Biochemist: The target is an integrase DNA-binding domain-containing protein from Campylobacterales, possibly one domain of a longer chain. The binder is an 81-residue minibinder. I'll put both sequences down before we name any residue.

Target sequence: MYIHTTQSLTDSDIEKAQPSHSNRKLYDENGLYLLIKTTGGKLWRLKYTYAGVEQSVTFGTYPTLSLSDARAICAQHHADIAQGVDPSHKRKALKQRAISDSL

Starting binder: SKKEEAKRGKAFRDVLNSLIEMYSPKAAKRVIYFMRKEAEKAGDKVRLKAIDEVVKNNPEFGKEFEKHRKKMEAKEAAAAQ

Structure prediction before any mutation:
């Protein structure tokens, strides 16, 4: 019998997780993780490598984005990276727009 | 309650609009199509309504989304034979 040693999150894991005195990370696969802030906020983040540099990007919050939603977004980030598109480039554009709106 | 459903729907719409602005139309349509299929499987009427409203209220994205949906439905129909 072939044994798989795959580690991935479940909805139960996320629901059971409690905030702590420091930020916690709950890892899924393919660079996806949930960051649990000391304040209790739950952020979806992707850790990835682009042009030889390791980066992370926040793309939403739990439970507004479910585990399955986060996985779909993660897959799209990886598809974009494979085509030479940096997810942080779009985040830069949104940040620039927010600065303009605030002026 | 209706109040809680409206709040959840608005929060989800805000996320959808953010995705449309963050990603190219090609990327956003794929992700939001997946979300719609998951909402269908879950019977989540609040999410379904929110997605359909965003598709309707964003014409450029909506055209790409509907094109993608029809393509995926054709693939699913072929696979079910």
């Amino acid at each position: 019998m072939y044994i798989h040693t795959t580690q991935s999150l479940t909805d139960s894991d996320i629901e059971k997780a409690q905030p702590s005195h420091s930020n916690r990370k709950l890892y899924d696969e393919n660079g996806l993780y949930l960051l649990i802030k000391t304040t209790g906020g739950k952020l979806w983040r992707l850790k990835y490598t682009y042009a030889g540099v390791e980066q992370s990007v926040t793309f939403g919050t739990y439970p507004t984005l479910s585990l399955s939603d986060a996985r779909a977004i993660c897959a799209q980030h990886h598809a974009d990276i494979a085509q030479g598109v940096d997810p942080s480039h779009k985040r830069k554009a949104l940040k620039q727009r927010a600065i303009s709106d605030s002026l | 309650s209706k109040k809680e459903e409206a709040k959840r729907g608005k929060a989800f719409r805000d996320v959808l609009n953010s995705l449309i602005e963050m990603y190219s139309p090609k990327a956003a349509k794929r992700v939001i199509y997946f979300m719609r299929k998951e909402a269908e499987k879950a019977g989540d009427k609040v999410r379904l309504k929110a997605i359909d409203e965003v598709v309707k209220n964003n014409p450029e994205f909506g055209k790409e989304f509907e094109k993608h949906r029809k393509k995926m439905e054709a693939k699913e129909a072929a696979a079910a034979q």

Which part of the target does the binder sit on?

Structural biologist: Mostly a helical face. The target's helix residues S68, D69, A72, I73, Q76, H77 and D80 form its center, with P87 and R91 on a neighboring helix. Beside them lie strand residues T58 and F59 and loop residues T64, L65 and S66. So the surface mixes greasy patches with polar and charged spots. Everything here, structures and outcomes alike, is computed; none of these binders has been made or tested.

Biochemist: What does the starting binder put there?

Structural biologist: Its first helix places V15 against target L65, L19 against I73 and M22 against L94, while E21 forms a salt bridge with R97. Y23, in the loop that follows, packs against H77 and hydrogen-bonds to it. On the second helix, A27 and V31 lie against Q76, F34 against S68 and A72, and M35 against D69 and I73. From the third helix, R47 hydrogen-bonds to the backbone of T64 and forms a salt bridge with D69.

Biochemist: Start with that arginine. The first step is R47->F, trading a long, charged side chain for an aromatic one. What happens?

Structural biologist: It is predicted to be strongly deleterious, so the starting design remains the running best. R47 had both the hydrogen bond to T64's backbone and the salt bridge with D69. With F47, the model no longer settles on a reliable placement of the binder. A likely reason is that phenylalanine has no charge to offer D69.

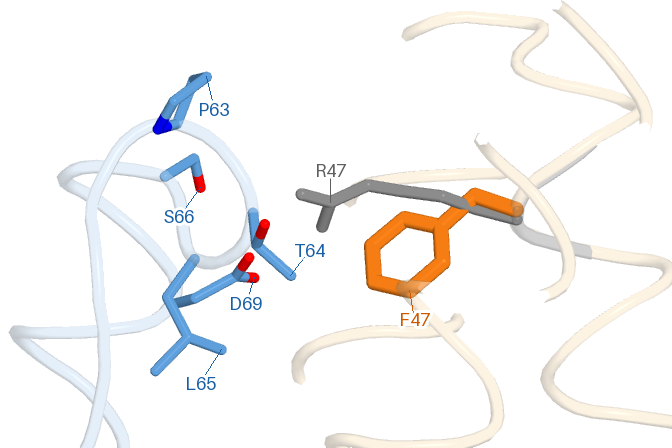
Close-up of binder R47->F laid onto the earlier design's pose, with the old side chain gray, the new one orange and target residues P63, T64, L65, S66 and D69 blue. Dashes in these pictures mark polar contacts in a single prediction; the discussion ignores those that don't recur across predictions.

Biochemist: The next step is R47->A at the same position. This removes the bulk as well as the charge.

Structural biologist: Predicted binding is again greatly reduced, and the replacement is dropped. A47 can make neither the salt bridge with target D69 nor the side-chain hydrogen bond to T64, and once more no dependable pose emerges. Bulk alone probably wasn't the problem with phenylalanine, since a small side chain fares badly too.

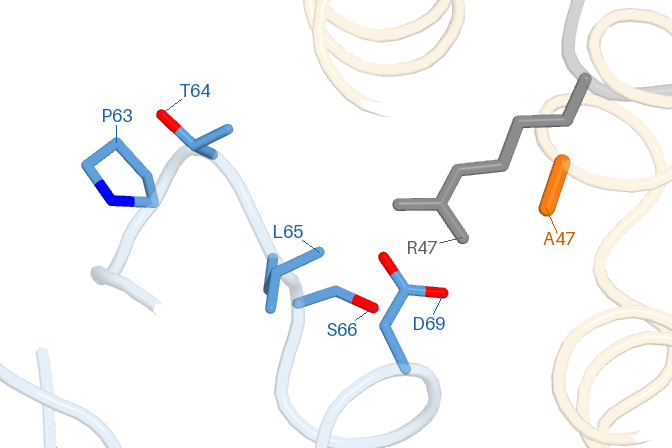
Close-up of binder R47->A with target residues P63, T64, L65, S66 and D69.

Biochemist: Now E21->K, which reverses the charge on a residue that pairs with the target's R97.

Structural biologist: This one is predicted to be neutral, and the running best stays as it is. The salt bridge with R97 disappears, and K21 only grazes target K90. Losing the pair without a predicted penalty suggests that it contributed little.

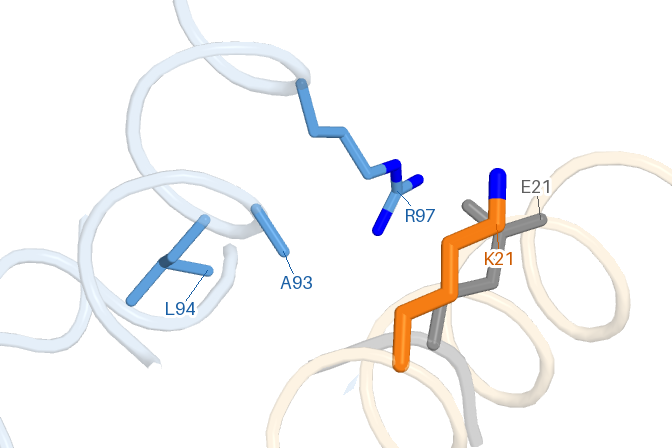
Close-up of binder E21->K with target residues A93, L94 and R97.

Biochemist: The next step is F12->R. In the starting design, F12 only brushes target T64 and D69. Does an arginine do more there?

Structural biologist: No, the variant is expected to be a much weaker binder, and F12 is kept. R12 comes with no trustworthy pose, so there are no new contacts to read. Position 12 may favor a greasy side chain over a charged one, although F12's light contacts don't explain so large a drop.

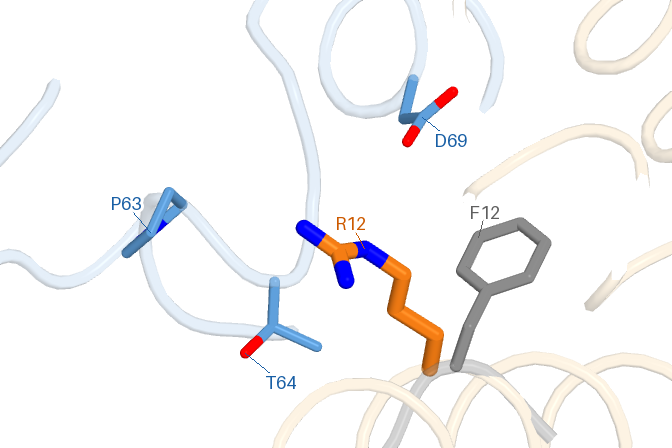
Close-up of binder F12->R with target residues P63, T64 and D69.

Biochemist: A27 lies against target Q76. The replacement is A27->S, which adds a single hydroxyl.

Structural biologist: Predicted affinity increases greatly, and S27 is carried forward in a new running best. It still packs against Q76 and now hydrogen-bonds to both Q76 and D80. Elsewhere, F12 packs against T64, and Y23 reaches I73 and P87. A small polar group probably suits these two polar target residues, but the contacts gained elsewhere may share in the benefit.

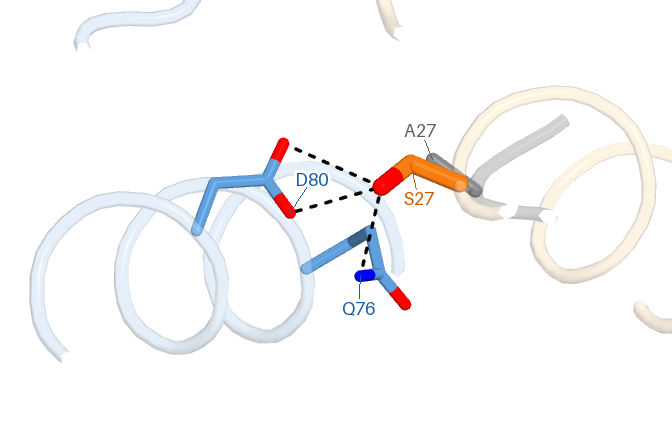
Close-up of binder A27->S with target residues Q76 and D80.

Biochemist: From that design, the step is F34->Y. It keeps the ring and adds a hydroxyl, near a target serine.

Structural biologist: Predicted binding is reduced, so F34 stays. Y34 does gain a hydrogen bond to S68 and still packs against A72. M22 also picks up R91, but Y23 loses its packing on I73. The new hydrogen bond evidently doesn't make up for the change; the more polar ring may simply suit this spot less well.

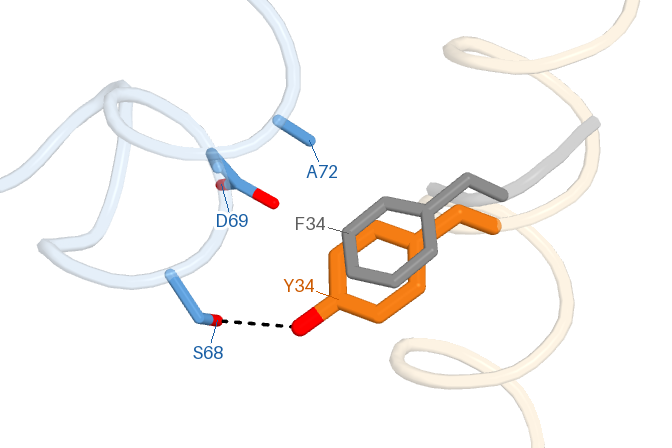
Close-up of binder F34->Y with target residues S68, D69 and A72.

Biochemist: Next is Y23->R. In the running best, Y23 packs against target I73, H77 and P87 and hydrogen-bonds to H77.

Structural biologist: The outcome is predicted to be strongly deleterious, and the replacement is not kept. R23 holds no lasting contact with the target, so the packing and the hydrogen bond are both gone. Arginine lacks the aromatic ring that tyrosine offered, which probably matters beside I73 and P87.

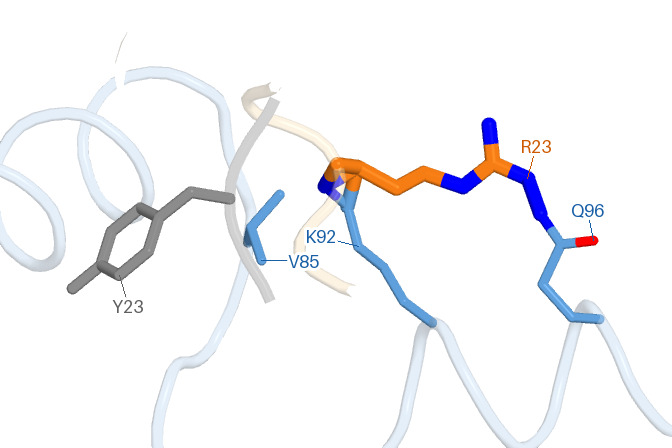
Close-up of binder Y23->R, with the old binder laid onto the new pose, and target residues V85, K92 and Q96.

Biochemist: Back to position 27, with S27->R. The target's D80 is acidic, so an arginine might find a partner.

Structural biologist: Even so, it is expected to be a far weaker binder, and S27 remains. The serine's hydrogen bonds to Q76 and D80 are not replaced by anything we can read, because the model gives no reliable pose. Arginine is much larger than serine or the original alanine, so size is a plausible cause.

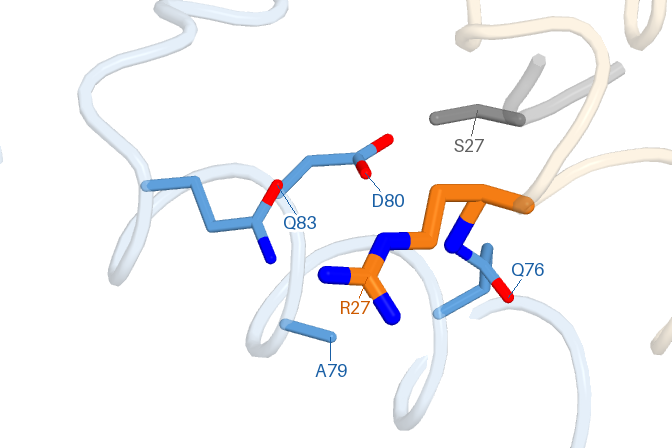
Close-up of binder S27->R with target residues Q76, A79, D80 and Q83.

Biochemist: Then Y23->E, putting a negative charge where the tyrosine was.

Structural biologist: Predicted affinity decreases sharply, and Y23 is retained. The contacts with target I73, H77 and P87 vanish, and E23 ends up close to D80, which is also negative. Repulsion between them may add to the loss, but arginine, with the opposite charge, also failed here in the predictions. The missing aromatic ring is the reason that fits both.

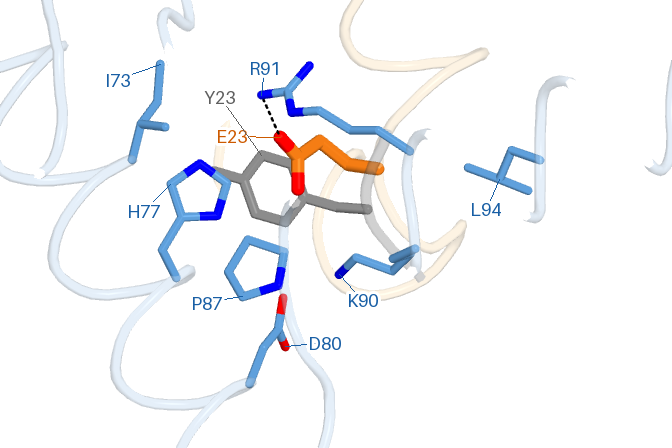
Close-up of binder Y23->E with target residues I73, H77, D80, P87, K90, R91 and L94.

Biochemist: The next step is M35->N. M35 packs against target D69 and I73, one polar and one greasy.

Structural biologist: The model predicts a large loss of binding, so the methionine stays. N35 leaves the complex without a pose worth trusting. Asparagine is shorter and more polar, which presumably makes it a poor partner for I73.

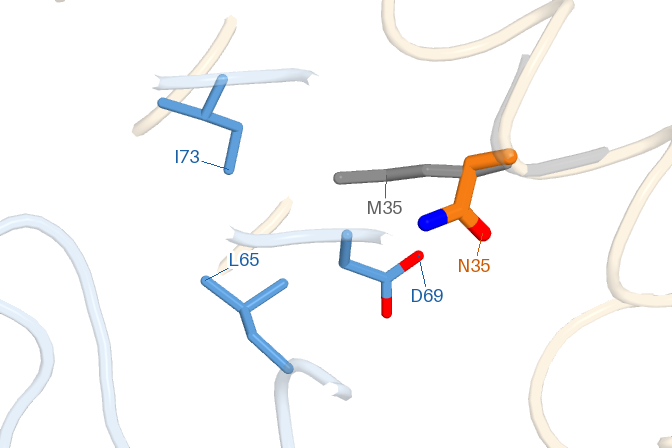
Close-up of binder M35->N laid onto the earlier design's pose, with target residues L65, D69 and I73.

Biochemist: Position 47 again, now R47->T. Threonine is small but can still hydrogen-bond.

Structural biologist: Predicted binding is greatly reduced here too, and the running best doesn't change. R47 was still making its hydrogen bond to T64's backbone and its salt bridge with target D69; with T47, the pose is lost. Threonine keeps some polarity but has no positive charge, a lack it shares with phenylalanine and alanine.

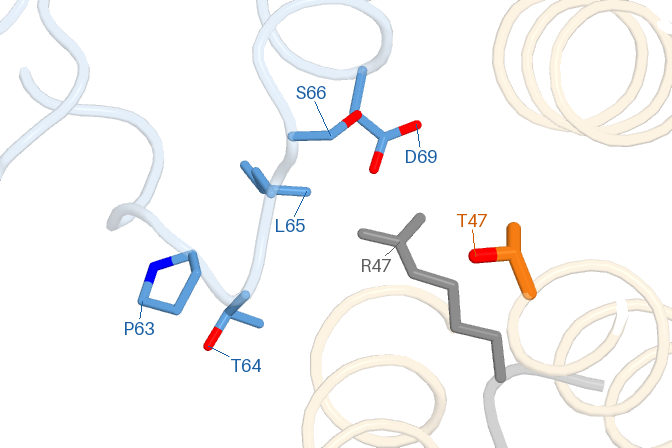
Close-up of binder R47->T with target residues P63, T64, L65, S66 and D69.

Biochemist: V31->E is next. V31 lies against target I73 and Q76.

Structural biologist: It is predicted to be highly deleterious and is set aside. No steady arrangement of the complex survives with E31. The likely cost is placing a charged group where valine had packed against greasy I73.

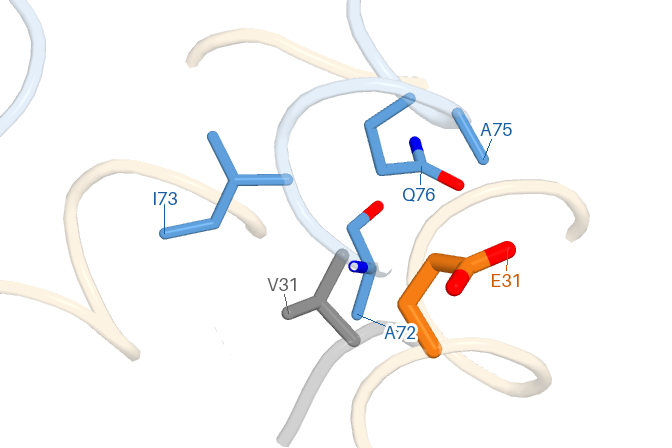
Close-up of binder V31->E with target residues A72, I73, A75 and Q76.

Biochemist: Then F34->K. We've seen tyrosine at this position; how does a flexible, charged side chain compare?

Structural biologist: The variant is expected to be a weaker binder, though the drop isn't among the largest, and F34 stays. K34 finds no stable contact, whereas F34 packed against target S68 and A72. Lysine probably can't replace the greasy surface of the ring.

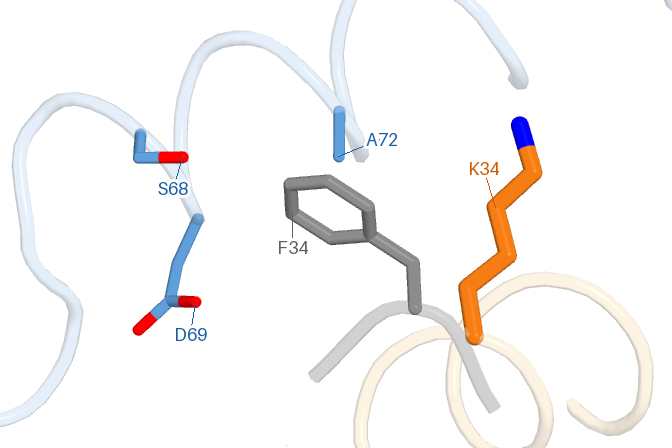
Close-up of binder F34->K with target residues S68, D69 and A72.

Biochemist: R30 only skims target Q76. What does R30->H do?

Structural biologist: Predicted binding is essentially unchanged, so the running best keeps its arginine. H30 skims Q76 just as lightly. With so little contact before or after, the position seems to have little influence.

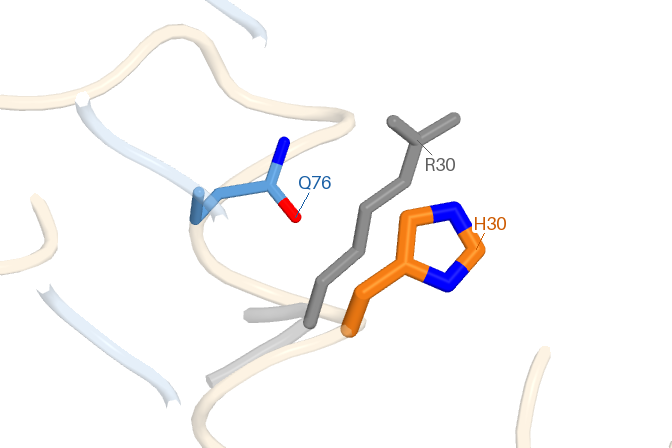
Close-up of binder R30->H with target residue Q76.

Biochemist: Next is V15->A. V15 packs against target T64 and L65, and alanine is smaller.

Structural biologist: This is predicted to be beneficial, a plain gain, and A15 joins S27 in the new running best. A15 drops T64 but keeps L65. Meanwhile F12 now packs against L65 as well, and M22 against R91. The smaller side chain may leave room for F12 to reach L65, though the contacts can't prove it.

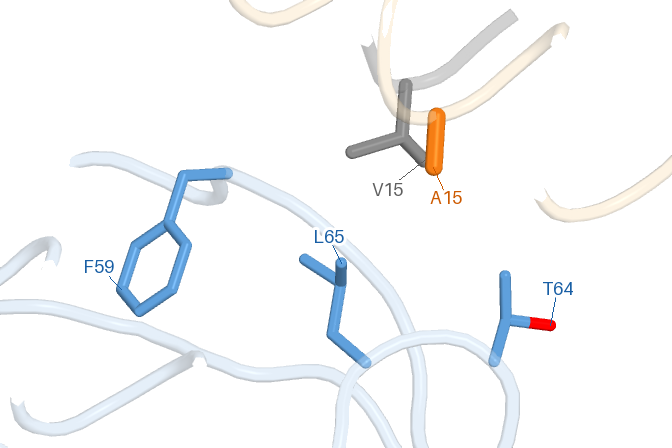
Close-up of binder V15->A with target residues F59, T64 and L65.

Biochemist: Back to position 21 with E21->Q, which removes the charge but keeps roughly the same size.

Structural biologist: Its predicted effect is neutral, and E21 is kept. In this running best, E21 barely meets target R91. Q21 makes a hydrogen bond to K90 through its backbone, not its side chain, and F34 regains packing on S68. Neither gain shifts the prediction; as with lysine, the side chain here appears to matter little.

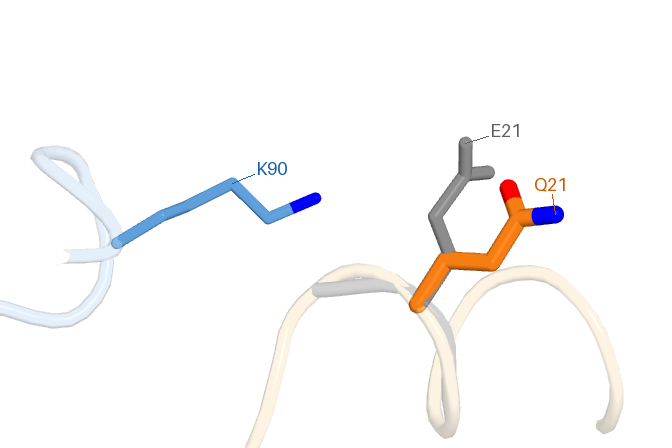
Close-up of binder E21->Q, with the old binder laid onto the new pose, and target residue K90.

Biochemist: The next step is E38->R. E38 has no lasting contact with the target, and arginine reaches further.

Structural biologist: No real change is predicted, and the replacement isn't carried forward. R38 only just reaches S68, while M22 loses its packing on R91. Position 38 probably sits too far out to contribute much with either charge.

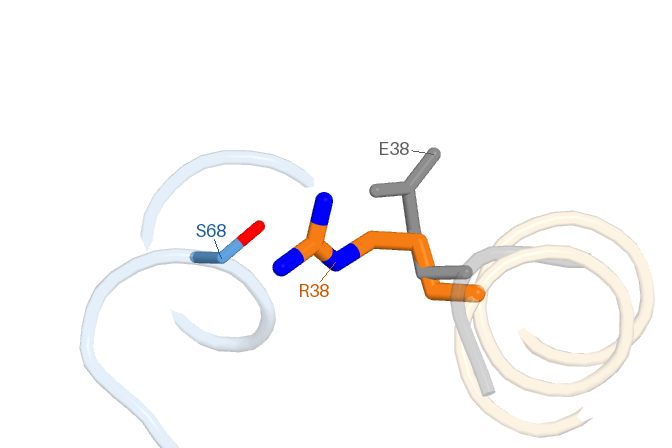
Close-up of binder E38->R with target residue S68.

Biochemist: What about A11->F? A11 has a faint contact with target T64, and phenylalanine adds a lot of greasy surface.

Structural biologist: The variant is predicted to bind about as well as the running best, which stays in place. F11's contact with T64 is as faint as A11's, and the neighboring F12 loses its packing on L65. The extra bulk seems to find little target surface to cover.

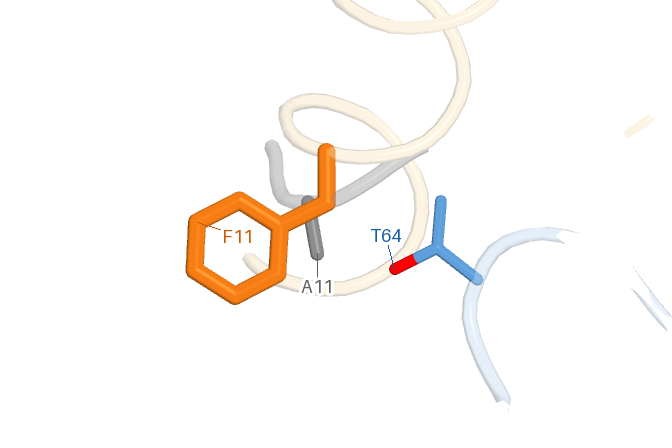
Close-up of binder A11->F with target residue T64.

Biochemist: And F12->Y? It keeps the aromatic ring and adds a hydroxyl.

Structural biologist: Predicted affinity decreases, and F12 remains. Y12 still packs against target T64 but gives up L65. Elsewhere, R47 gains a hydrogen bond to the backbone of P63, and M35 loses I73. The added polarity may suit greasy L65 poorly.

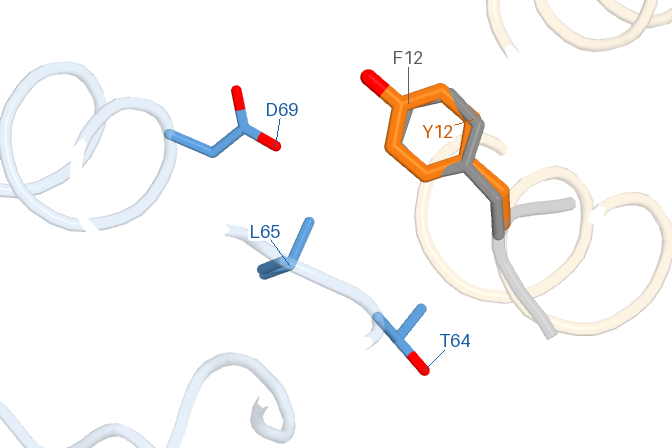
Close-up of binder F12->Y with target residues T64, L65 and D69.

Biochemist: So which design comes out on top?

Structural biologist: The one carrying A27->S and V15->A. It is expected to be a far stronger binder than the starting design, and its modelled interface is confident.

Best design: SKKEEAKRGKAFRDALNSLIEMYSPKSAKRVIYFMRKEAEKAGDKVRLKAIDEVVKNNPEFGKEFEKHRKKMEAKEAAAAQ

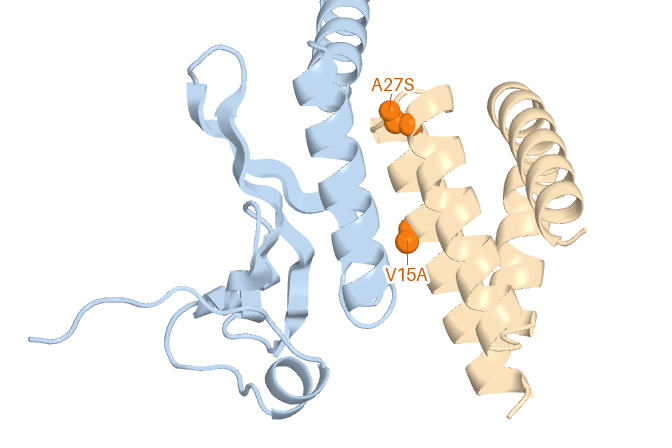
The whole complex, with the target pale blue, the binder pale orange and the side chains that differ from the start shown as orange spheres.

Biochemist: What does this target want from a binder, then?

Structural biologist: The predictions favor a greasy core with a few well-placed polar contacts. At position 47, keep arginine: it pairs with the target's D69 and hydrogen-bonds to T64's backbone, and phenylalanine, alanine and threonine all lose heavily. At 27, use a small polar side chain. Serine beats alanine by a wide margin beside Q76 and D80, while arginine fails.

Biochemist: And the greasy positions?

Structural biologist: Keep phenylalanine at 12, facing T64 and L65, and at 34, against A72. Tyrosine is worse at both, and so is a positively charged side chain. Tyrosine does belong at 23, where it meets I73, H77 and P87; neither arginine nor glutamate replaces it. Valine at 31 and methionine at 35 both cover I73, and the one polar or charged replacement tried at each is costly. At 15, alanine is favored over valine next to L65. L19 and M22 also pack against the target, but no replacement tests them.

Biochemist: Where is there freedom, and what should be avoided?

Structural biologist: Positions 11, 21, 30 and 38 tolerate the replacements tried, so they look like poor places to seek affinity but possible places to adjust other properties. Avoid putting charge into the greasy contacts around I73, A72 and L65, removing the arginine that faces D69, or crowding position 27. And don't count on an added hydrogen bond to pay for itself: the one Y34 makes to S68 comes with weaker predicted binding.